Side-chain swaps in a nanobody against a Castellaniella tautomerase family protein

The starting design was a 125-residue nanobody whose CDR2 and CDR3 loops rested against a tautomerase family protein from Castellaniella sp., possibly a single domain of it. All structures and binding outcomes described here were computed, and none was measured experimentally.

Target sequence: MPFLKIHVAAQRSDEQKTHLVRECAQAVSTALDVPGRVVHVFLNAYGPESALIGQDPAAEMVLYELYLLEGRDTQEKEAAIAALNAVSERCLGVSAQATRSIIHDLARENYGTAGGISALKAGL

Starting nanobody: QVQLVESGGGSVQAGGSLRLSCAASGKTSEINVVGWFRQAPGKEREGVAALIVLLRNKYYADSVKGRFTVSLDNAKNTVYLQMNSLKPEDTALYYCAATTERIPEFLAVEKYSYWGQGTQVTVSA

A model of the two together, with the target as the first chain:
Amino acid sequence: MPFLKIHVAAQRSDEQKTHLVRECAQAVSTALDVPGRVVHVFLNAYGPESALIGQDPAAEMVLYELYLLEGRDTQEKEAAIAALNAVSERCLGVSAQATRSIIHDLARENYGTAGGISALKAGL
Amino acid sequence: QVQLVESGGGSVQAGGSLRLSCAASGKTSEINVVGWFRQAPGKEREGVAALIVLLRNKYYADSVKGRFTVSLDNAKNTVYLQMNSLKPEDTALYYCAATTERIPEFLAVEKYSYWGQGTQVTVSA
């Protein structure tokens, strides 16, 4: 933990998507000052049949969903949002104006850690 | 074996700020949680703030939320407590504490094994 889900409503190569995943993992690790081994990233890509952005079939978007255990302050969350926007622009050429982030702040009882133990019970 | 040394205490007028430091030495790589505690005269020691070292998650007593911030400088093995908007009721001897164990209650005094000597904070009206 953290977990990041990336939703890409843009047609990009597998290489660009792999690069985005790696760069986002680094950005989250740096912004939250956590080791890379605790950061997990998943990407879904959507064609025009599976996404509609503001009624414009040619519009592109990146949506980030970042899942955090509770105990992060506003400044850390703002840094992560800004860093992720910069990665989508750098890696995919998707404007920061076309990128959104949702932060899911999880209570410790709402995150199951490895071995089926909640973060609360594991003392995280 | 972990040693903790607090510094940065002092006197300040209400509304002021102080920054406490907790320097850790010894087997610091084994520390899981660092906590800040305080004890006012005639009262029991109470939890103020805690930081989970690996994930940098932070927990605060309700009485200090929004005013106090705990942080870690891992390169210096030092944990800080930034205390803003100080009130006379914040007057206490402040302790840094650590545990090498995983604990479910981060502000519980009995869960911590290593303690500093304390640093006095006095807030005048």

Residues were numbered sequentially along each chain, not by an antibody scheme. In the binder's CDR2, Leu54 lay against target Pro35, and Leu55 against target Val38 and Leu124. Binder Arg56 paired with target Asp33, and binder Lys58 with target Asp73 and Glu76, while binder Asn57 and Tyr59 met target Glu70. In CDR3, Pro104 and Phe106 reached target Arg108. Each step was made on the best design so far, called the parent sequence, and compared with it.

The first step combined N57R and Y59G. Binder Asn57 had hydrogen-bonded to the backbone of target Glu70, while Tyr59 had rested on target Glu70 and Arg108 and hydrogen-bonded to the backbone of Leu124. Relative to the parent sequence, the variant was predicted to bind worse, and it was dropped. It could not be placed reliably on the target. Losing the aromatic ring was a plausible cause, though the bulky new arginine could also have contributed.

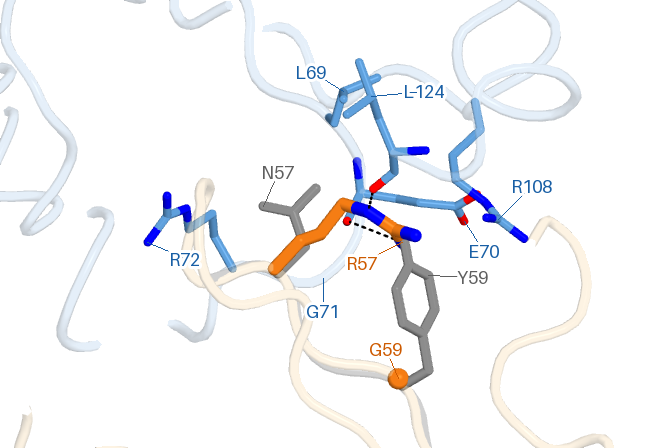
N57R and Y59G near target Glu70, Arg108 and Leu124, with old side chains in gray, new ones in orange and target residues in blue. Dashes in these pictures mark polar contacts in a single prediction; the text counts only contacts that most of the models share.

The next step made E101R and P104V in CDR3. Binder Glu101 had no persistent contact, and the backbone of Pro104 had hydrogen-bonded to target Arg108. With these swaps, the binder was expected to grip far more loosely than the parent sequence, which was retained. No dependable pose emerged. Reversing a charge near a basic part of the target, or removing proline's restraint on the loop, might have been responsible.

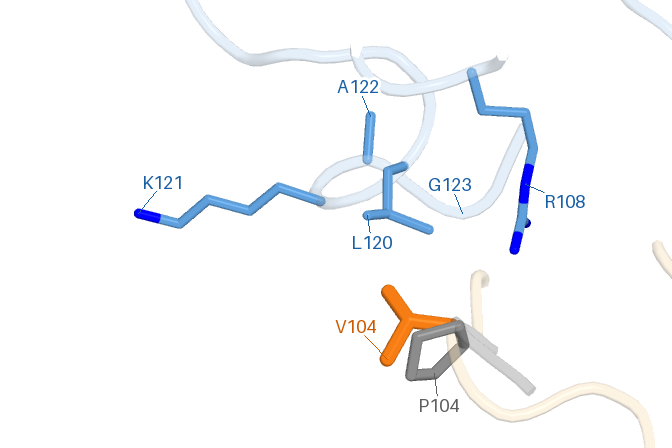
P104V beside target Arg108, Leu120 and Lys121.

R56K replaced a binder arginine that had lain against target Asp33 and formed a salt bridge with it. Predicted binding was judged better, and the variant became the parent sequence. Lys56 still lay against Asp33 but hydrogen-bonded to its backbone instead. The slimmer side chain may have fitted this loop more easily while keeping a positive charge near the aspartate.

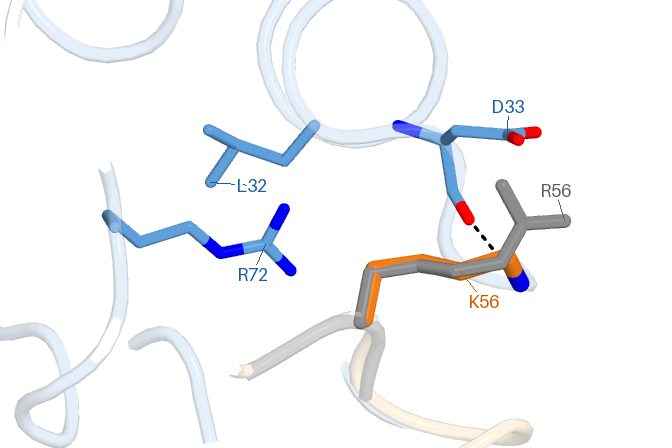
R56K with target Leu32, Asp33 and Arg72.

K56W and F106R followed together. Binder Lys56 had engaged target Asp33, and Phe106 had covered target Arg108, Gly123 and Leu124. By the model's reckoning, this variant was a much weaker binder than the parent sequence, and it was discarded. Its position on the target was uncertain. Tryptophan removed the charge beside Asp33, and arginine brought a like charge toward Arg108, so either could have done the damage.

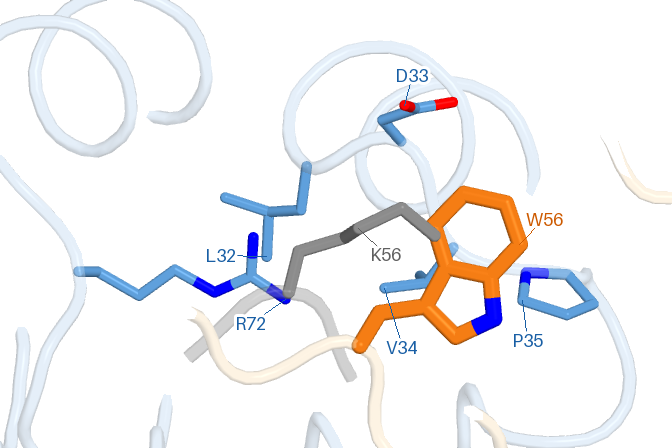
K56W near target Asp33, Val34 and Pro35.

L54V shortened the binder side chain resting on target Pro35. The swap appeared to leave predicted affinity lower, so leucine stayed. Val54 still touched Pro35, and the contacts alone did not explain the loss. A shorter residue, branched next to the backbone, may have covered the proline ring less snugly.

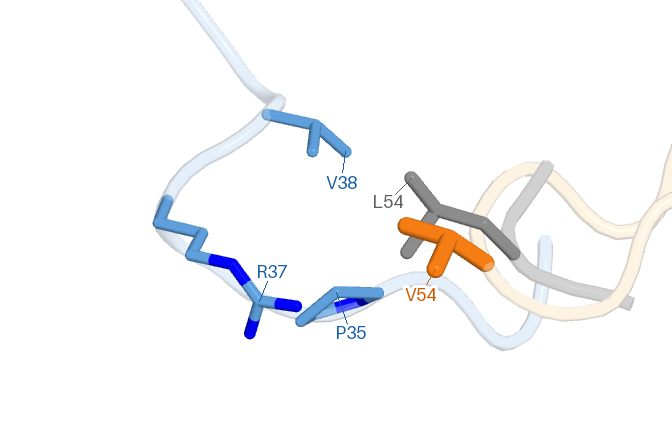
L54V with target Pro35, Arg37 and Val38.

N57P removed the binder asparagine that hydrogen-bonded to the backbone of target Glu70. On this prediction, binding would be weaker, and the parent sequence stood. Pro57 leaned on target Gly71, and binder Lys58 regained a salt bridge to target Asp73 that had lapsed in the parent sequence. Proline's rigid backbone may have suited this stretch of CDR2 poorly.

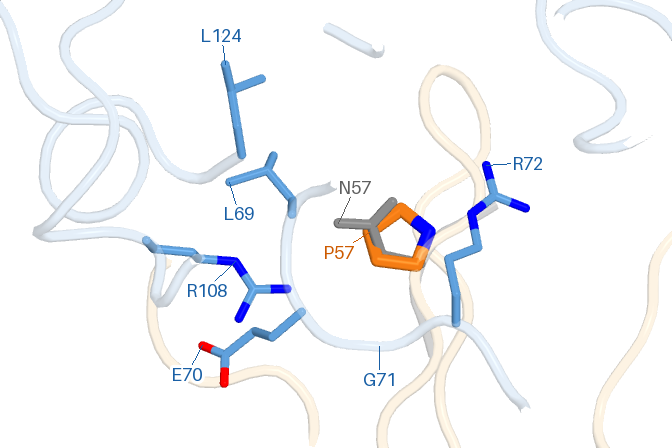
N57P beside target Glu70, Gly71 and Arg72.

The following step paired Y59F with F106L. Binder Tyr59 had rested on target Glu70 and Arg108, and Phe106 on target Arg108, Gly123 and Leu124. The variant was predicted to bind better than the parent sequence, and both swaps were carried forward. Phe59 kept the tyrosine's packing, whereas Leu106 touched only Arg108. Elsewhere, binder Ile52 now met target Leu124, and binder Arg102 met target Ala122 and Gly123. The smaller side chains may have let the target's C-terminal tail settle against the binder, although this step did not separate their effects.

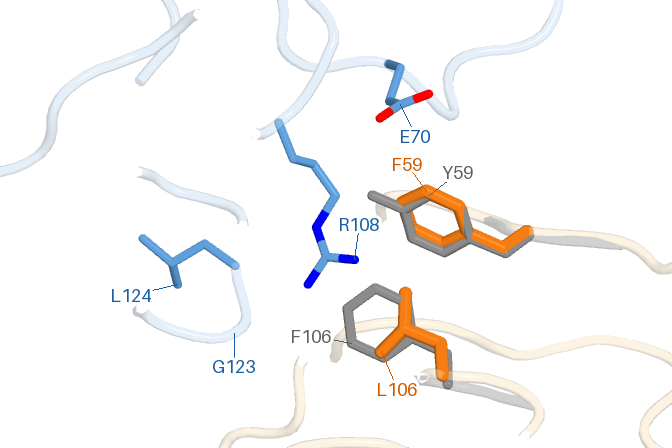
Y59F and F106L with target Glu70, Arg108, Gly123 and Leu124.

N57G and P104M were then made together. Binder Asn57 had hydrogen-bonded to the backbone of target Glu70, and the backbone of Pro104 to target Arg108. The resulting binder was expected to hold the target more tightly, and it became the parent sequence. Gly57 only grazed target Glu70 and Gly71, while Met104 lay across target Leu120 and Lys121. In this design, the backbone bond to Arg108 came from binder Ile103. Methionine plausibly added nonpolar contact and glycine may have relaxed CDR2, but neither was tried alone.

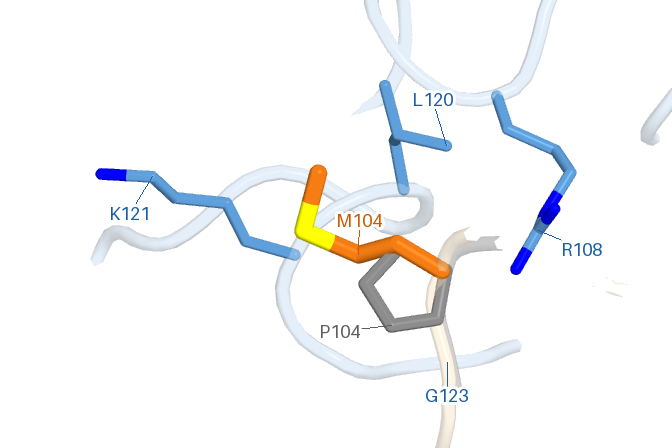
P104M with target Arg108, Leu120 and Lys121.

Next came L55F with L106A. Binder Leu55 had nestled against target Val38 and Leu124, its backbone hydrogen-bonded to target Arg72, while Leu106 by now only brushed target Arg108. Computed binding was judged far worse than that of the parent sequence, and neither swap was kept. Phe55 retained the leucine's contacts and also reached target Met1 and Leu69. Ala106 made no lasting contact, and binder Ile103 lost its bond to Arg108. The ring may have crowded its pocket, or alanine may have left CDR3 less supported.

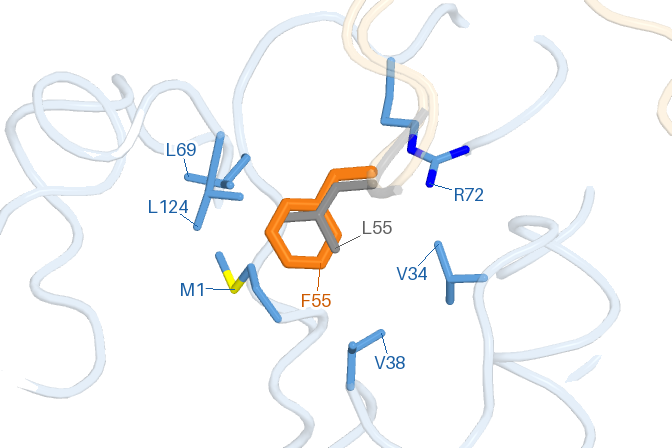
L55F among target Met1, Val38, Leu69 and Leu124.

L55D and L106S altered the same binder leucines, one seated on target Val38 and Leu124 and the other just reaching target Arg108. By the model's estimate, the variant was a far weaker binder, so the parent sequence remained. No credible pose was obtained. Burying a carboxylate among nonpolar residues would be costly, though the serine might have shared the blame.

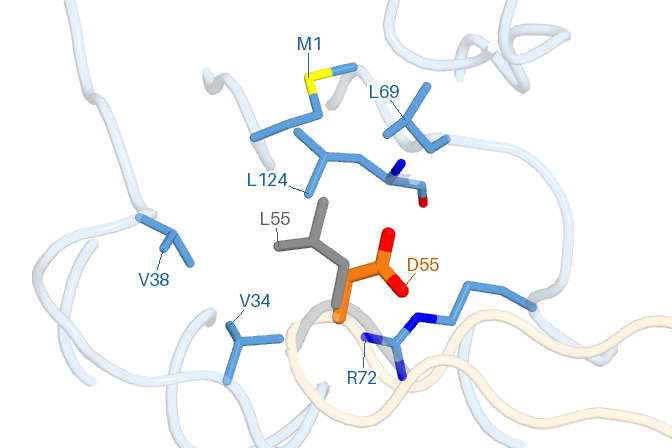
L55D, laid onto the earlier design's pose, among target Met1, Val38, Leu69 and Leu124.

F59N was combined with I103L. Binder Phe59 had lain on target Glu70 and Arg108, and the backbone of Ile103 had hydrogen-bonded to Arg108. These swaps seemed to lower predicted affinity and were set aside. Leu103 preserved the backbone bond, but Asn59 found no stable partner. Binder Lys58 lost its backbone bond to target Gly71 and its salt bridge to Asp73, and binder Arg102 left target Ala122. New packing by binder Ile52, Leu55 and Lys58 suggested a shifted interface, perhaps because the ring was gone.

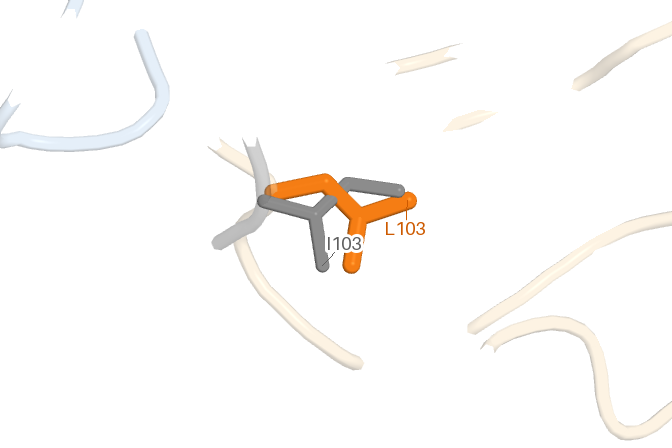
I103L, with no target residue close enough to be drawn.

K58S and F59H changed adjacent binder residues. Lys58 had made a backbone hydrogen bond with target Gly71 and salt bridges with Asp73 and Glu76, while Phe59 had covered target Glu70 and Arg108. The prediction was for much weaker binding, and the parent sequence was kept. Ser58 hydrogen-bonded to the backbones of target Glu70 and Gly71, and His59 held no consistent contact. Binder Lys56 traded its packing on target Asp33 for a salt bridge. Losing both the charge pairing at 58 and the packing at 59 probably outweighed the new bonds.

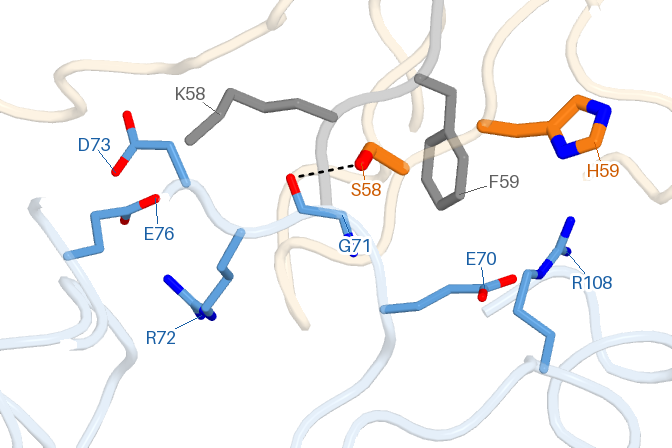
K58S and F59H with target Glu70, Gly71, Asp73, Glu76 and Arg108.

Another step joined F59Y to M104V. Binder Phe59 had rested on target Glu70 and Arg108, and Met104 on target Leu120 and Lys121. Relative to the parent sequence, this variant was predicted to bind far worse, and it was not pursued. Tyr59 had no steady contact, and Val104 only skimmed target Arg108, Leu120 and Lys121. Binder Lys58 again lost its bonds to target Gly71 and Asp73. Valine was probably too short to replace methionine, though the tyrosine may also have mattered.

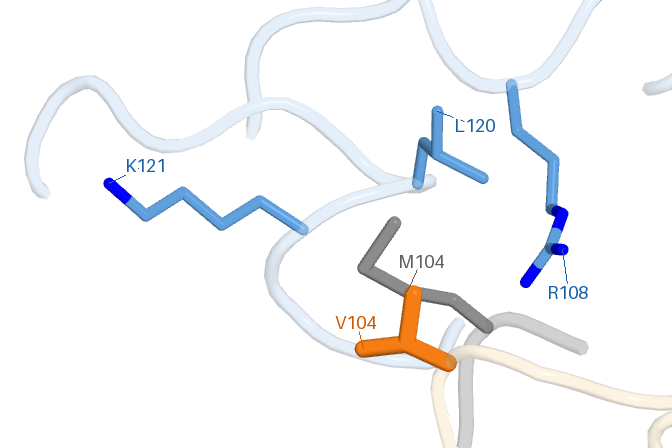
M104V near target Arg108, Leu120 and Lys121.

F59V alone removed the binder ring lying on target Glu70 and Arg108. The binder was then expected to grip more loosely than the parent sequence, so phenylalanine stayed. Val59 made no lasting contact. Binder Lys58 moved its backbone bond from target Gly71 to Glu70 and lost its salt bridge to Asp73. This suggested that the ring had helped to position its neighbour, and that a small nonpolar group could not do the same.

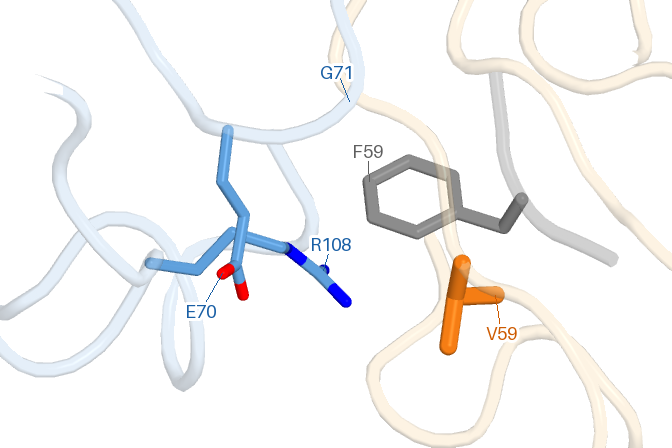
F59V beside target Glu70, Gly71 and Arg108.

F59Y by itself added a hydroxyl to the same binder ring on target Glu70 and Arg108. Its predicted binding was judged worse, and the parent sequence was retained. Tyr59 kept the packing and added a hydrogen bond to the Glu70 backbone, so the contacts did not explain the decline. Stripping water from the hydroxyl may have cost more than the bond repaid. Since the drop had been larger when M104V accompanied this swap, Met104 appeared to contribute in its own right.

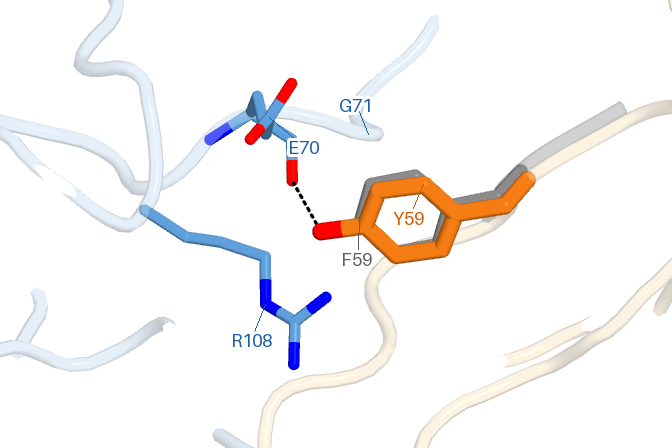
F59Y beside target Glu70, Gly71 and Arg108.

The best design overall carried R56K, N57G, Y59F, P104M and F106L. It was predicted to bind far better than the starting nanobody, although its modelled interface was only moderately confident.

Final nanobody: QVQLVESGGGSVQAGGSLRLSCAASGKTSEINVVGWFRQAPGKEREGVAALIVLLKGKFYADSVKGRFTVSLDNAKNTVYLQMNSLKPEDTALYYCAATTERIMELLAVEKYSYWGQGTQVTVSA

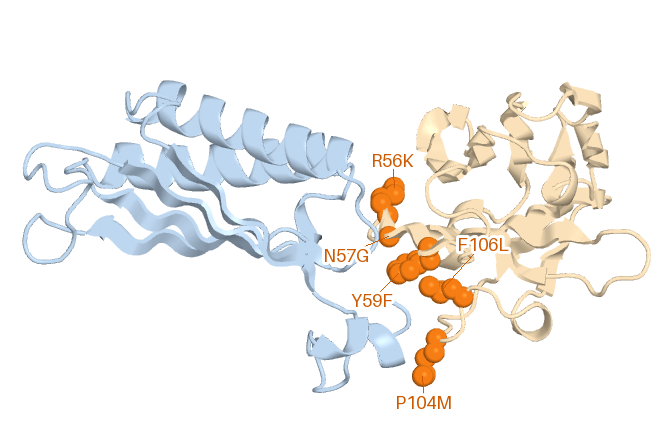
The whole final complex, with the target in pale blue, the binder in pale orange and the side chains that differ from the start as orange spheres.

Taken together, the predictions favored an interface carried by binder positions 54 to 59 and 102 to 104. They favored leucines at 54 and 55 against target Pro35, Val38 and Leu124, lysine at 56 beside target Asp33, and lysine at 58 facing target Asp73 and Glu76. Position 59 did best with phenylalanine over target Glu70 and Arg108, and position 104 with a long nonpolar side chain on target Leu120 and Lys121. Binder Ile52 and Arg102 met the target's tail, and Ile103 bonded to Arg108 through its backbone. Glycine at 57 and leucine at 106 were supported only as members of pairs. The predictions argued against valine at 54, proline at 57, and smaller or more polar residues at 59. Less certainly, because these swaps came in pairs, they disfavored a ring or an acid at 55, tryptophan at 56, serine at 58, valine at 104, and small or charged residues at 106.